Scientist: The target is a DUF551 domain-containing protein, and the binder is an antibody Fv.

Target sequence: MKIKLIKSTKCAQDVHETTKYPRPWFKPKPELPAGTILEVDKVWQNFFGSHYRCQLPEEMKDIGYSLPWYDIPIENAEIYKS

Starting Fv: VH: QVQLQESGPGLVKPSETLSLTCTVSGFPVSDYHWHWVRQAPGKGLEWLGVILTSGRTQYNTPFTSRLTISVDTSKNQFSLKLSSVTAADTAVYYCARDLHFTIAHWGQGTLVTVSS VL: EIVLTQSPDFQSVTPKEKVTITCRASQSSNNPVHWYQQKPDQSPKLLIKHDSVLDSGIPSRFSGSGSGTDFTLTINSLEAEDAATYYCQQFDKSGGTFGQGTKLEIK

This is the structural model for those sequences.
């Protein structure tokens, strides 16, 4: 299943230290723009909300993102039909 | 540098209110969710609650009537109040930073003893 | 609401052995489980996040797996410094829950 972001989405993930993102003020929260299309691995929910767990886009791999996936609040996306 | 430091009285009388503060350095307290966790002597970890960046709180069910978690952005602190304490509330209390729904960074803990 | 039950409660182990700790949730869900290590007189430390992802700086001898109701923490070749109490933890719709803990001692 694929989704399309309807708004820009931030994540409170740590970014590993690199020459591009040195500590302490360069732990940026990764952000994906509206219109981004993602492949969903699962849907899950806790008291924080409901989440699409999505495969990590290739461009996020090089910025030191610490997880192999990206969680999207379901309200930030719509189901994408190709 | 990131530092979480719990502070407050180490001794509280029964029926009174336990009050703790966690001082945060390295990040704005408004940017993260914040947890409180406790551990009675010789016992396991017990999750107390969390305050979200929105100000919304979620408390562990047994504590919903007695627990308040709040944030003071001007002091870069968040706090815990637990009312009507008994000896069963004697524990080490930890504050912690949430990172993507994990209790990722923990303070050193502070022991609070409830005794007359 | 959810209860996490760990097995075993206690284990005395020899260095270089493989150790498996289990965590069973009372209800099946898609919610991830996290693992924490606590050494005597220290704060807990996040070890494995979201079932299987090692936290930064955690040795590769640690691994996690599982889904639904059954989750495991594995230490492939136990080191002396791994003597600690291990907790599983999960968030659901009601809040957060820790397992009761598994204490590992080194002989």

Where does the antibody sit?

Colleague: Mainly around a target loop bearing F47 and F48 and the adjoining strand from K42 to N46. Numbering is sequential along each chain, with no antibody scheme. All structures and binding effects here are computed, and none is measured. Each mutant is compared with the reference, the best design so far.

Scientist: What does heavy-chain H35T do?

Colleague: Predicted binding is essentially unchanged, so the starting design remains the reference. The histidine only grazes target F48 and threonine makes no lasting contact, suggesting there is little to lose.

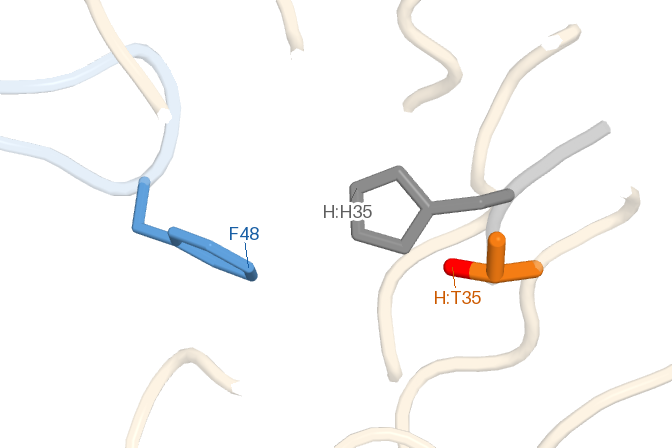
Heavy-chain H35T beside target F48, with the old side chain gray, the new one orange and target residues blue. Only one of the repeated predictions is pictured each time, with dashes for its possible hydrogen bonds; the text follows the consensus of the predictions, so the two can differ.

Scientist: And heavy-chain P28S with L99F?

Colleague: Predicted affinity increases, and this mutant becomes the reference. Neither residue at position 28 holds a target contact, while phenylalanine at 99, in CDR-H3, rests against target D14 as leucine does. Elsewhere, light-chain N31 gains a hydrogen bond to target N46, and light-chain D51 a salt bridge to target K42. Neither mutation can take the credit alone.

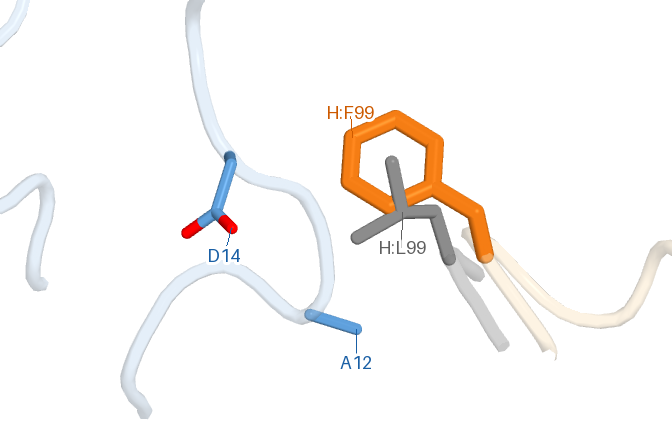
Heavy-chain L99F with target A12 and D14.

Scientist: How about heavy-chain R56K?

Colleague: It comes out level in the prediction and is not kept. This CDR-H2 arginine hydrogen-bonds to the backbone of target F47, which lysine scarcely reaches, so that bond appears dispensable.

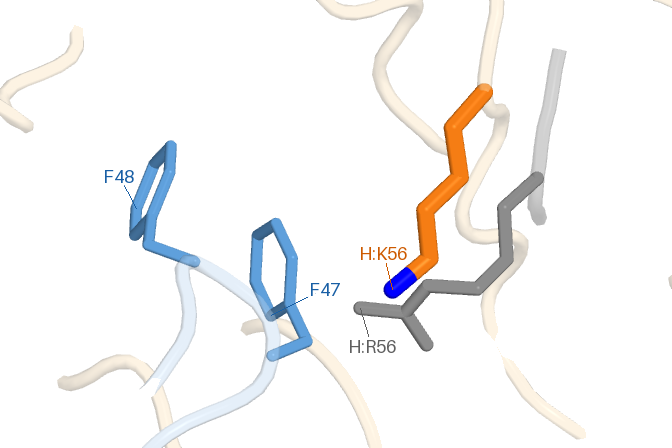
Heavy-chain R56K with target F47 and F48.

Scientist: What happens with light-chain D51I?

Colleague: Predicted binding is much weaker. Isoleucine cannot form the salt bridge from CDR-L2 to target K42, and light-chain N30 and N31 lose their hydrogen bonds to the backbone of target V43 and Q45. The aspartate may help seat the light chain along this strand.

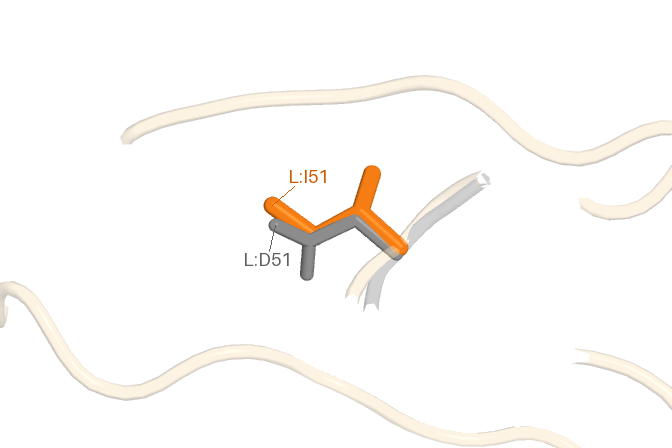
Light-chain D51I, with the old binder laid onto the new pose and no target residue near enough to draw.

Scientist: And heavy-chain L52I?

Colleague: It comes out behind in the prediction. Both isomers lie against target F48, so the local contact does not explain it. Branching nearer the backbone might alter the fit of CDR-H2; farther away, the light chain loses its hydrogen bond to target N46 and salt bridge to K42.

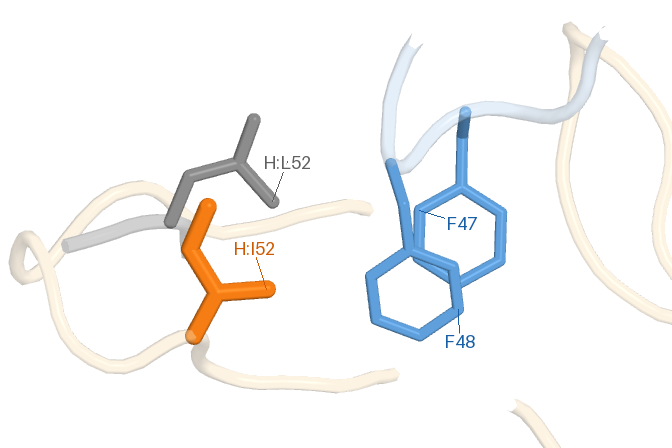
Heavy-chain L52I beside target F47 and F48.

Scientist: What about heavy-chain F101W?

Colleague: Predicted affinity decreases. Tryptophan keeps this CDR-H3 position's contacts with target W44, F48 and H51 and adds F47. However, heavy-chain H33 loses target F48, and heavy-chain W47 loses target F47. The larger ring plausibly makes room at its neighbors' expense.

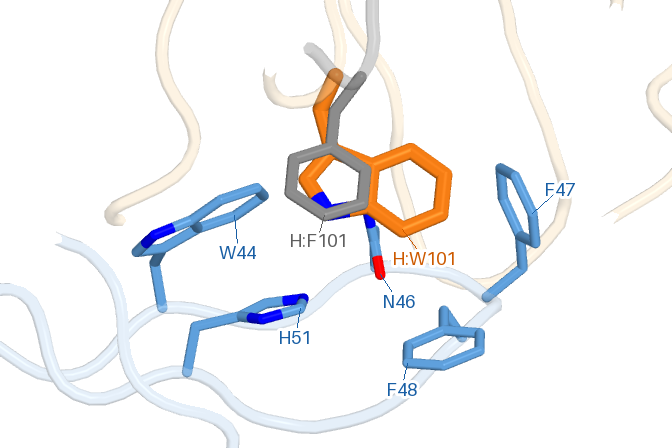
Heavy-chain F101W among target W44, N46, F47, F48 and H51.

Scientist: How does light-chain F91I with G96A fare?

Colleague: The pair is predicted to diminish binding. In CDR-L3, isoleucine still meets target N46, F47 and F48, and alanine, like glycine, only brushes target F47. A flat ring may suit this aromatic patch better than a branched chain, though the mutations' effects cannot be separated.

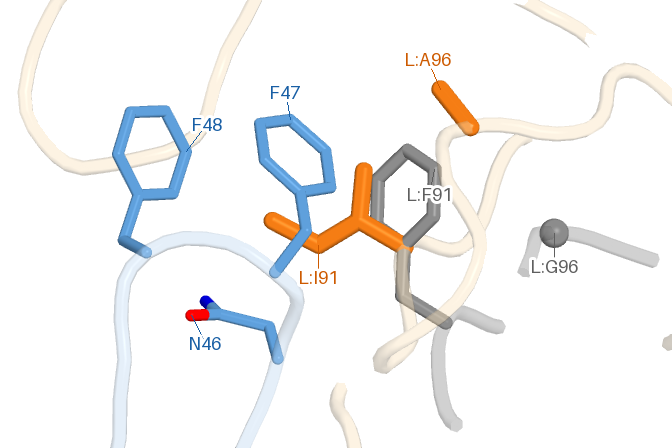
Light-chain F91I and G96A with target N46, F47 and F48.

Scientist: And light-chain D92L?

Colleague: Predicted binding stays about the same, and the reference stands. Position 92 hydrogen-bonds to target F47 backbone to backbone, which leucine can also do. The light chain's hydrogen bond to target N46 and salt bridge to K42 vanish here too, so their loss alone is a poor explanation for other mutants' setbacks.

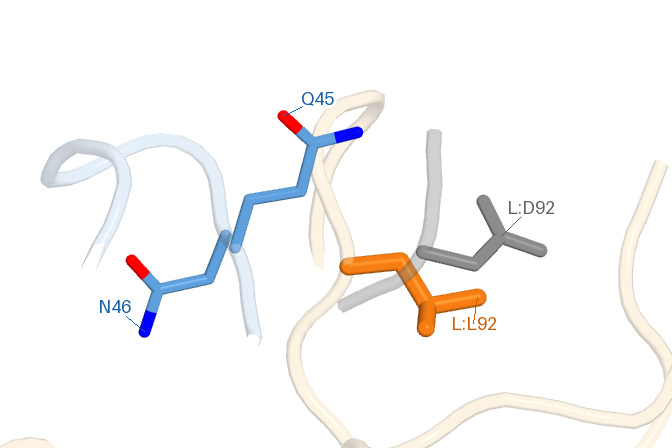
Light-chain D92L near target Q45 and N46.

Scientist: What does light-chain F91L do?

Colleague: Predicted affinity decreases sharply. Phenylalanine spans target N46, F47 and F48, whereas leucine retains only F47. This time the mutation is isolated, supporting the idea that the ring's broad face is needed to cover the patch.

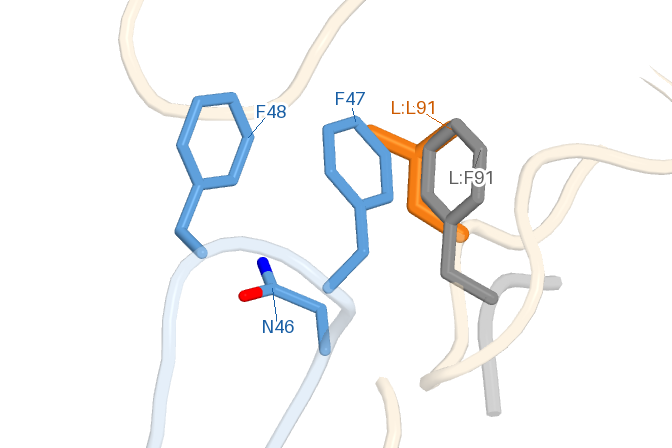
Light-chain F91L beside target N46, F47 and F48.

Scientist: What about heavy-chain F101L with light-chain D92G?

Colleague: Predicted binding is reduced. Leucine keeps target W44 and F48 but trades H51 for Q13, while glycine preserves the backbone bond to target F47. Lost aromatic packing or a more flexible CDR-L3 could each be responsible.

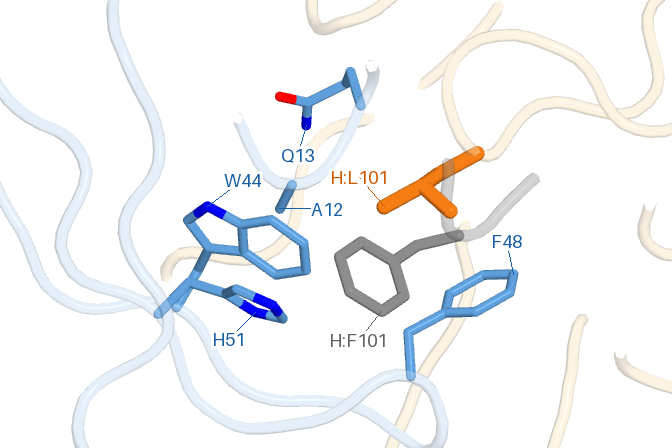
Heavy-chain F101L among target A12, Q13, W44, F48 and H51.

Scientist: And light-chain N31Y with G95D?

Colleague: This mutant comes out far behind in the prediction. In the reference, the CDR-L1 asparagine hydrogen-bonds to target N46 and the Q45 backbone, and the glycine lies at the edge of target F47. The mutant cannot be placed reliably on the target, so its contacts are unknown, and crowding by either larger residue is only a guess.

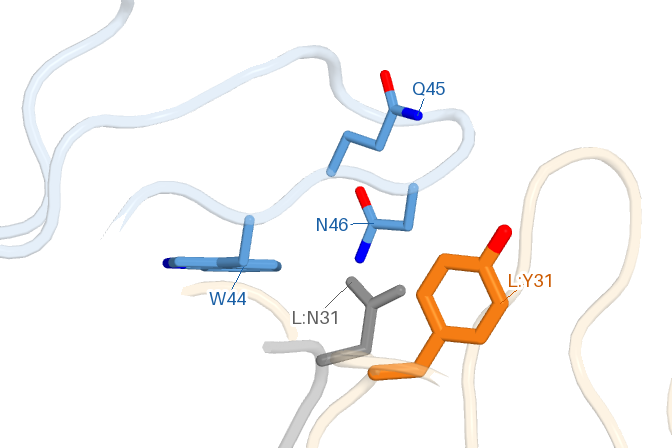
Light-chain N31Y with target W44, Q45 and N46.

Scientist: How about heavy-chain F99L with light-chain N30D?

Colleague: Predicted binding is greatly reduced. The restored leucine still touches target D14 and adds Q13. Light-chain position 30, however, loses target W44 and its hydrogen bond to the V43 backbone, and light-chain N31 and H50 lose hydrogen bonds too. Aspartate lacks asparagine's side-chain hydrogen-bond donor, which could loosen this edge, although the reversion may contribute.

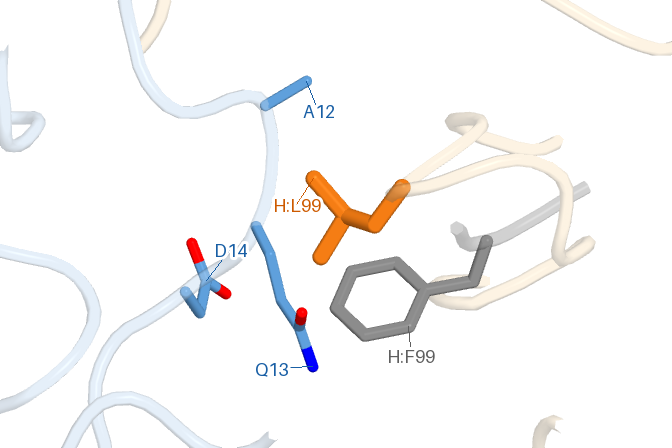
Heavy-chain F99L near target A12, Q13 and D14.

Scientist: What happens with light-chain H50D and D92R?

Colleague: Predicted binding is weaker. Aspartate turns a hydrogen bond with target R53 into a salt bridge and stays against W69, while arginine keeps the backbone bond to target F47. Meanwhile, light-chain F91 loses target F48. A new charge pair may not repay lost packing or the cost of shedding water, but neither mutation is isolated.

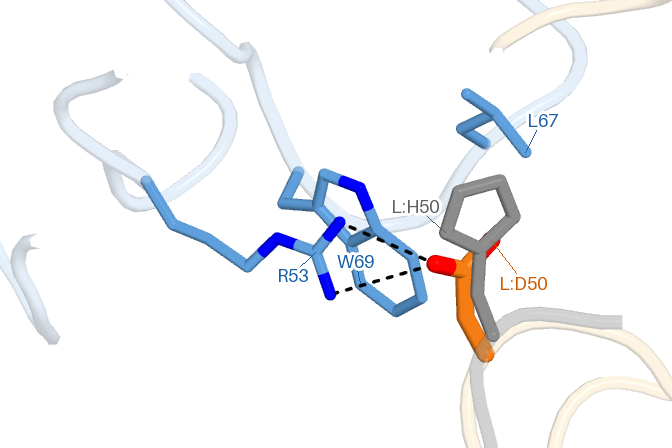
Light-chain H50D with target R53, L67 and W69.

Scientist: And light-chain K49N?

Colleague: It is predicted to diminish binding. This framework lysine lies against target L67, which the shorter asparagine hardly reaches, and neighboring light-chain H50 loses its hydrogen bond to target R53. Lysine's long hydrocarbon stem probably serves as a packing surface.

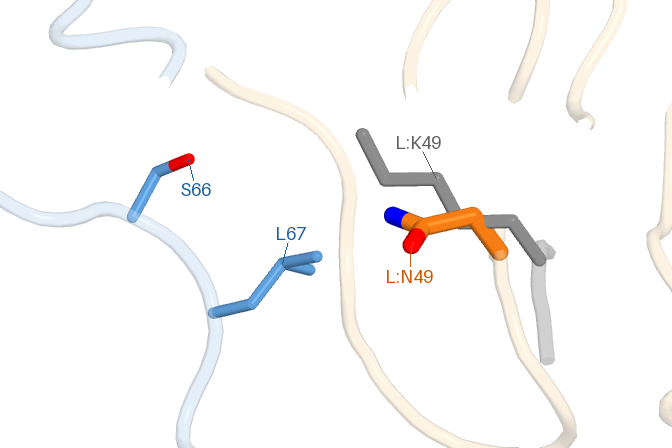
Light-chain K49N beside target S66 and L67.

Scientist: What about light-chain K93L?

Colleague: Predicted binding is much stronger, making this the new reference. Lysine only skims target N46 and F47, whereas leucine settles against Q45 and N46, perhaps because an uncharged side chain is easier to bury there. The heavy chain also makes new contacts: its F27 and the backbone of its S28 meet target Y21, and its D31 forms a salt bridge with target K20. Although heavy-chain F99 leaves target D14 and light-chain K49 leaves target L67, the wider rearrangement may supply part of the gain.

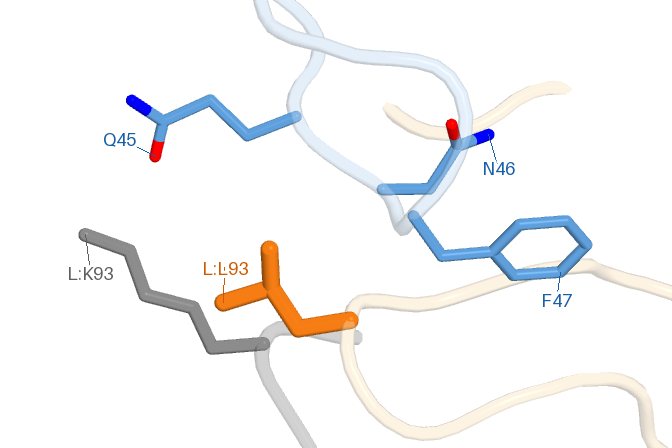
Light-chain K93L with target Q45, N46 and F47.

Scientist: How does heavy-chain L52M fare?

Colleague: Predicted affinity is about the same, so leucine stays. Methionine keeps target F48 and also reaches F47. Its flexible chain seems to fit where isoleucine does less well, but the added contact brings no clear advantage.

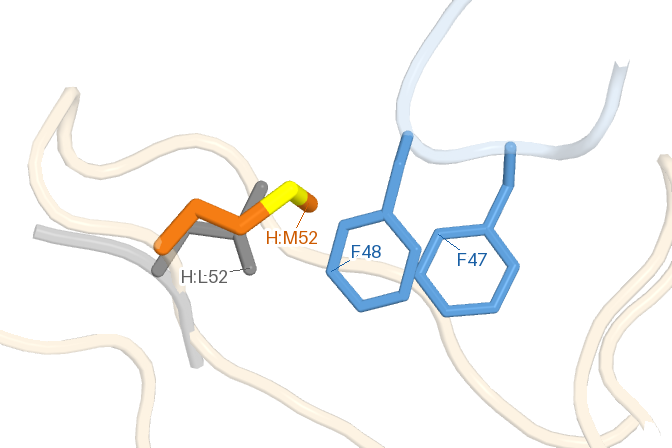
Heavy-chain L52M beside target F47 and F48.

Scientist: And heavy-chain F27T?

Colleague: Predicted binding is reduced. The CDR-H1 phenylalanine leans on target Y21, while threonine finds no stable partner. Heavy-chain S28 and D31 also lose their hydrogen bonds to that tyrosine, and the salt bridge to target K20 goes, suggesting that the ring positions the whole loop.

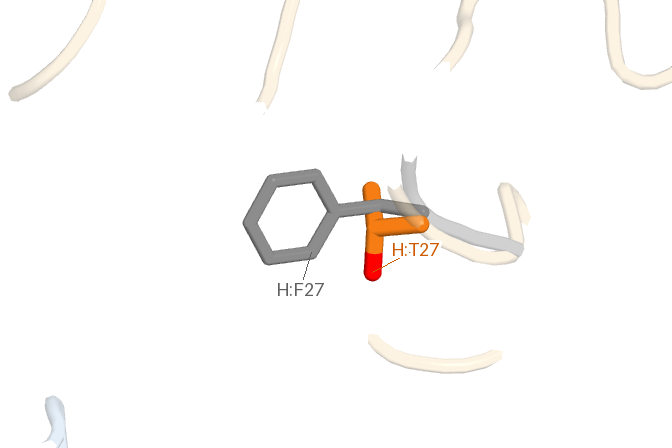
Heavy-chain F27T, with the old binder laid onto the new pose and no target residue near enough to draw.

Scientist: What does heavy-chain H33Y with R97A do?

Colleague: Predicted affinity decreases steeply. Tyrosine keeps histidine's contact with target F48, and alanine removes a positive charge near target R23, which should ease repulsion. Yet the antibody shifts, and CDR-H1 loses contacts with target Y21 and K20. The bulkier tyrosine or a lost structural role of the arginine could be the cause.

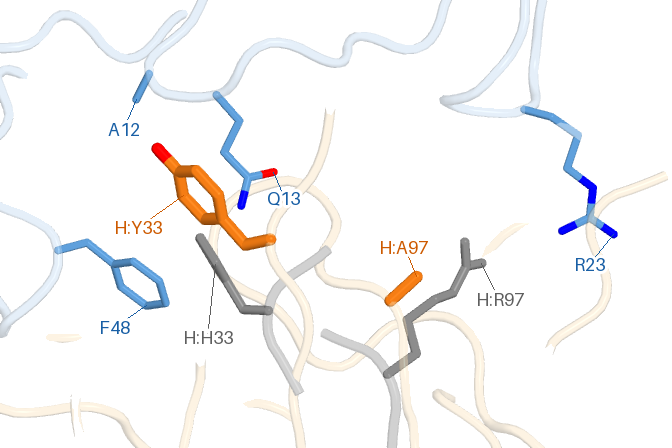
Heavy-chain H33Y and R97A with target A12, Q13, R23 and F48.

Scientist: Which design is best overall?

Colleague: The one carrying heavy-chain P28S and L99F with light-chain K93L. Its predicted binding is far stronger than the starting design's, and its interface is modelled with confidence.

Final Fv: VH: QVQLQESGPGLVKPSETLSLTCTVSGFSVSDYHWHWVRQAPGKGLEWLGVILTSGRTQYNTPFTSRLTISVDTSKNQFSLKLSSVTAADTAVYYCARDFHFTIAHWGQGTLVTVSS VL: EIVLTQSPDFQSVTPKEKVTITCRASQSSNNPVHWYQQKPDQSPKLLIKHDSVLDSGIPSRFSGSGSGTDFTLTINSLEAEDAATYYCQQFDLSGGTFGQGTKLEIK

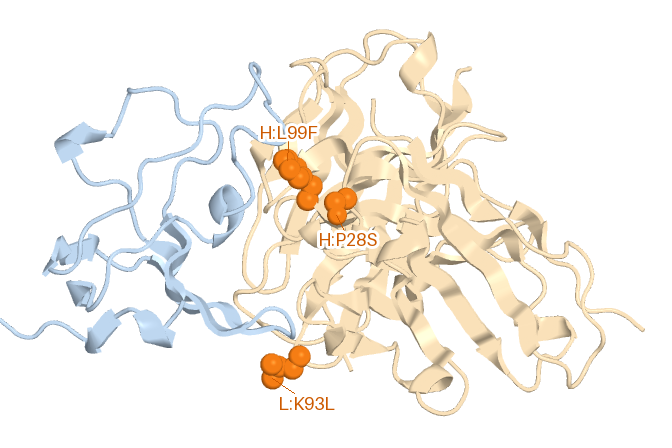
The whole final complex, with the target pale blue, the binder pale orange and side chains that differ from the start as orange spheres.

Scientist: So what does this target want from a binder?

Colleague: The predictions favor a close-fitting cover over target F47 and F48: phenylalanine at light-chain 91 and heavy-chain 101, and leucine or methionine at heavy-chain 52. Along the target's K42 to N46 strand, they favor light-chain leucine at 93, aspartate at 51 and probably the asparagines at 30 and 31. Heavy-chain F27 appears to anchor a further patch at target Y21, and lysine is preferred to asparagine at light-chain 49, at least while it meets target L67.

Heavy-chain 35 and 56 and light-chain 92 tolerate the single mutations tried. The predictions argue against replacing the rings at light-chain 91 or heavy-chain 27 with smaller side chains, enlarging heavy-chain 101, or removing the polar groups that face the target's strand.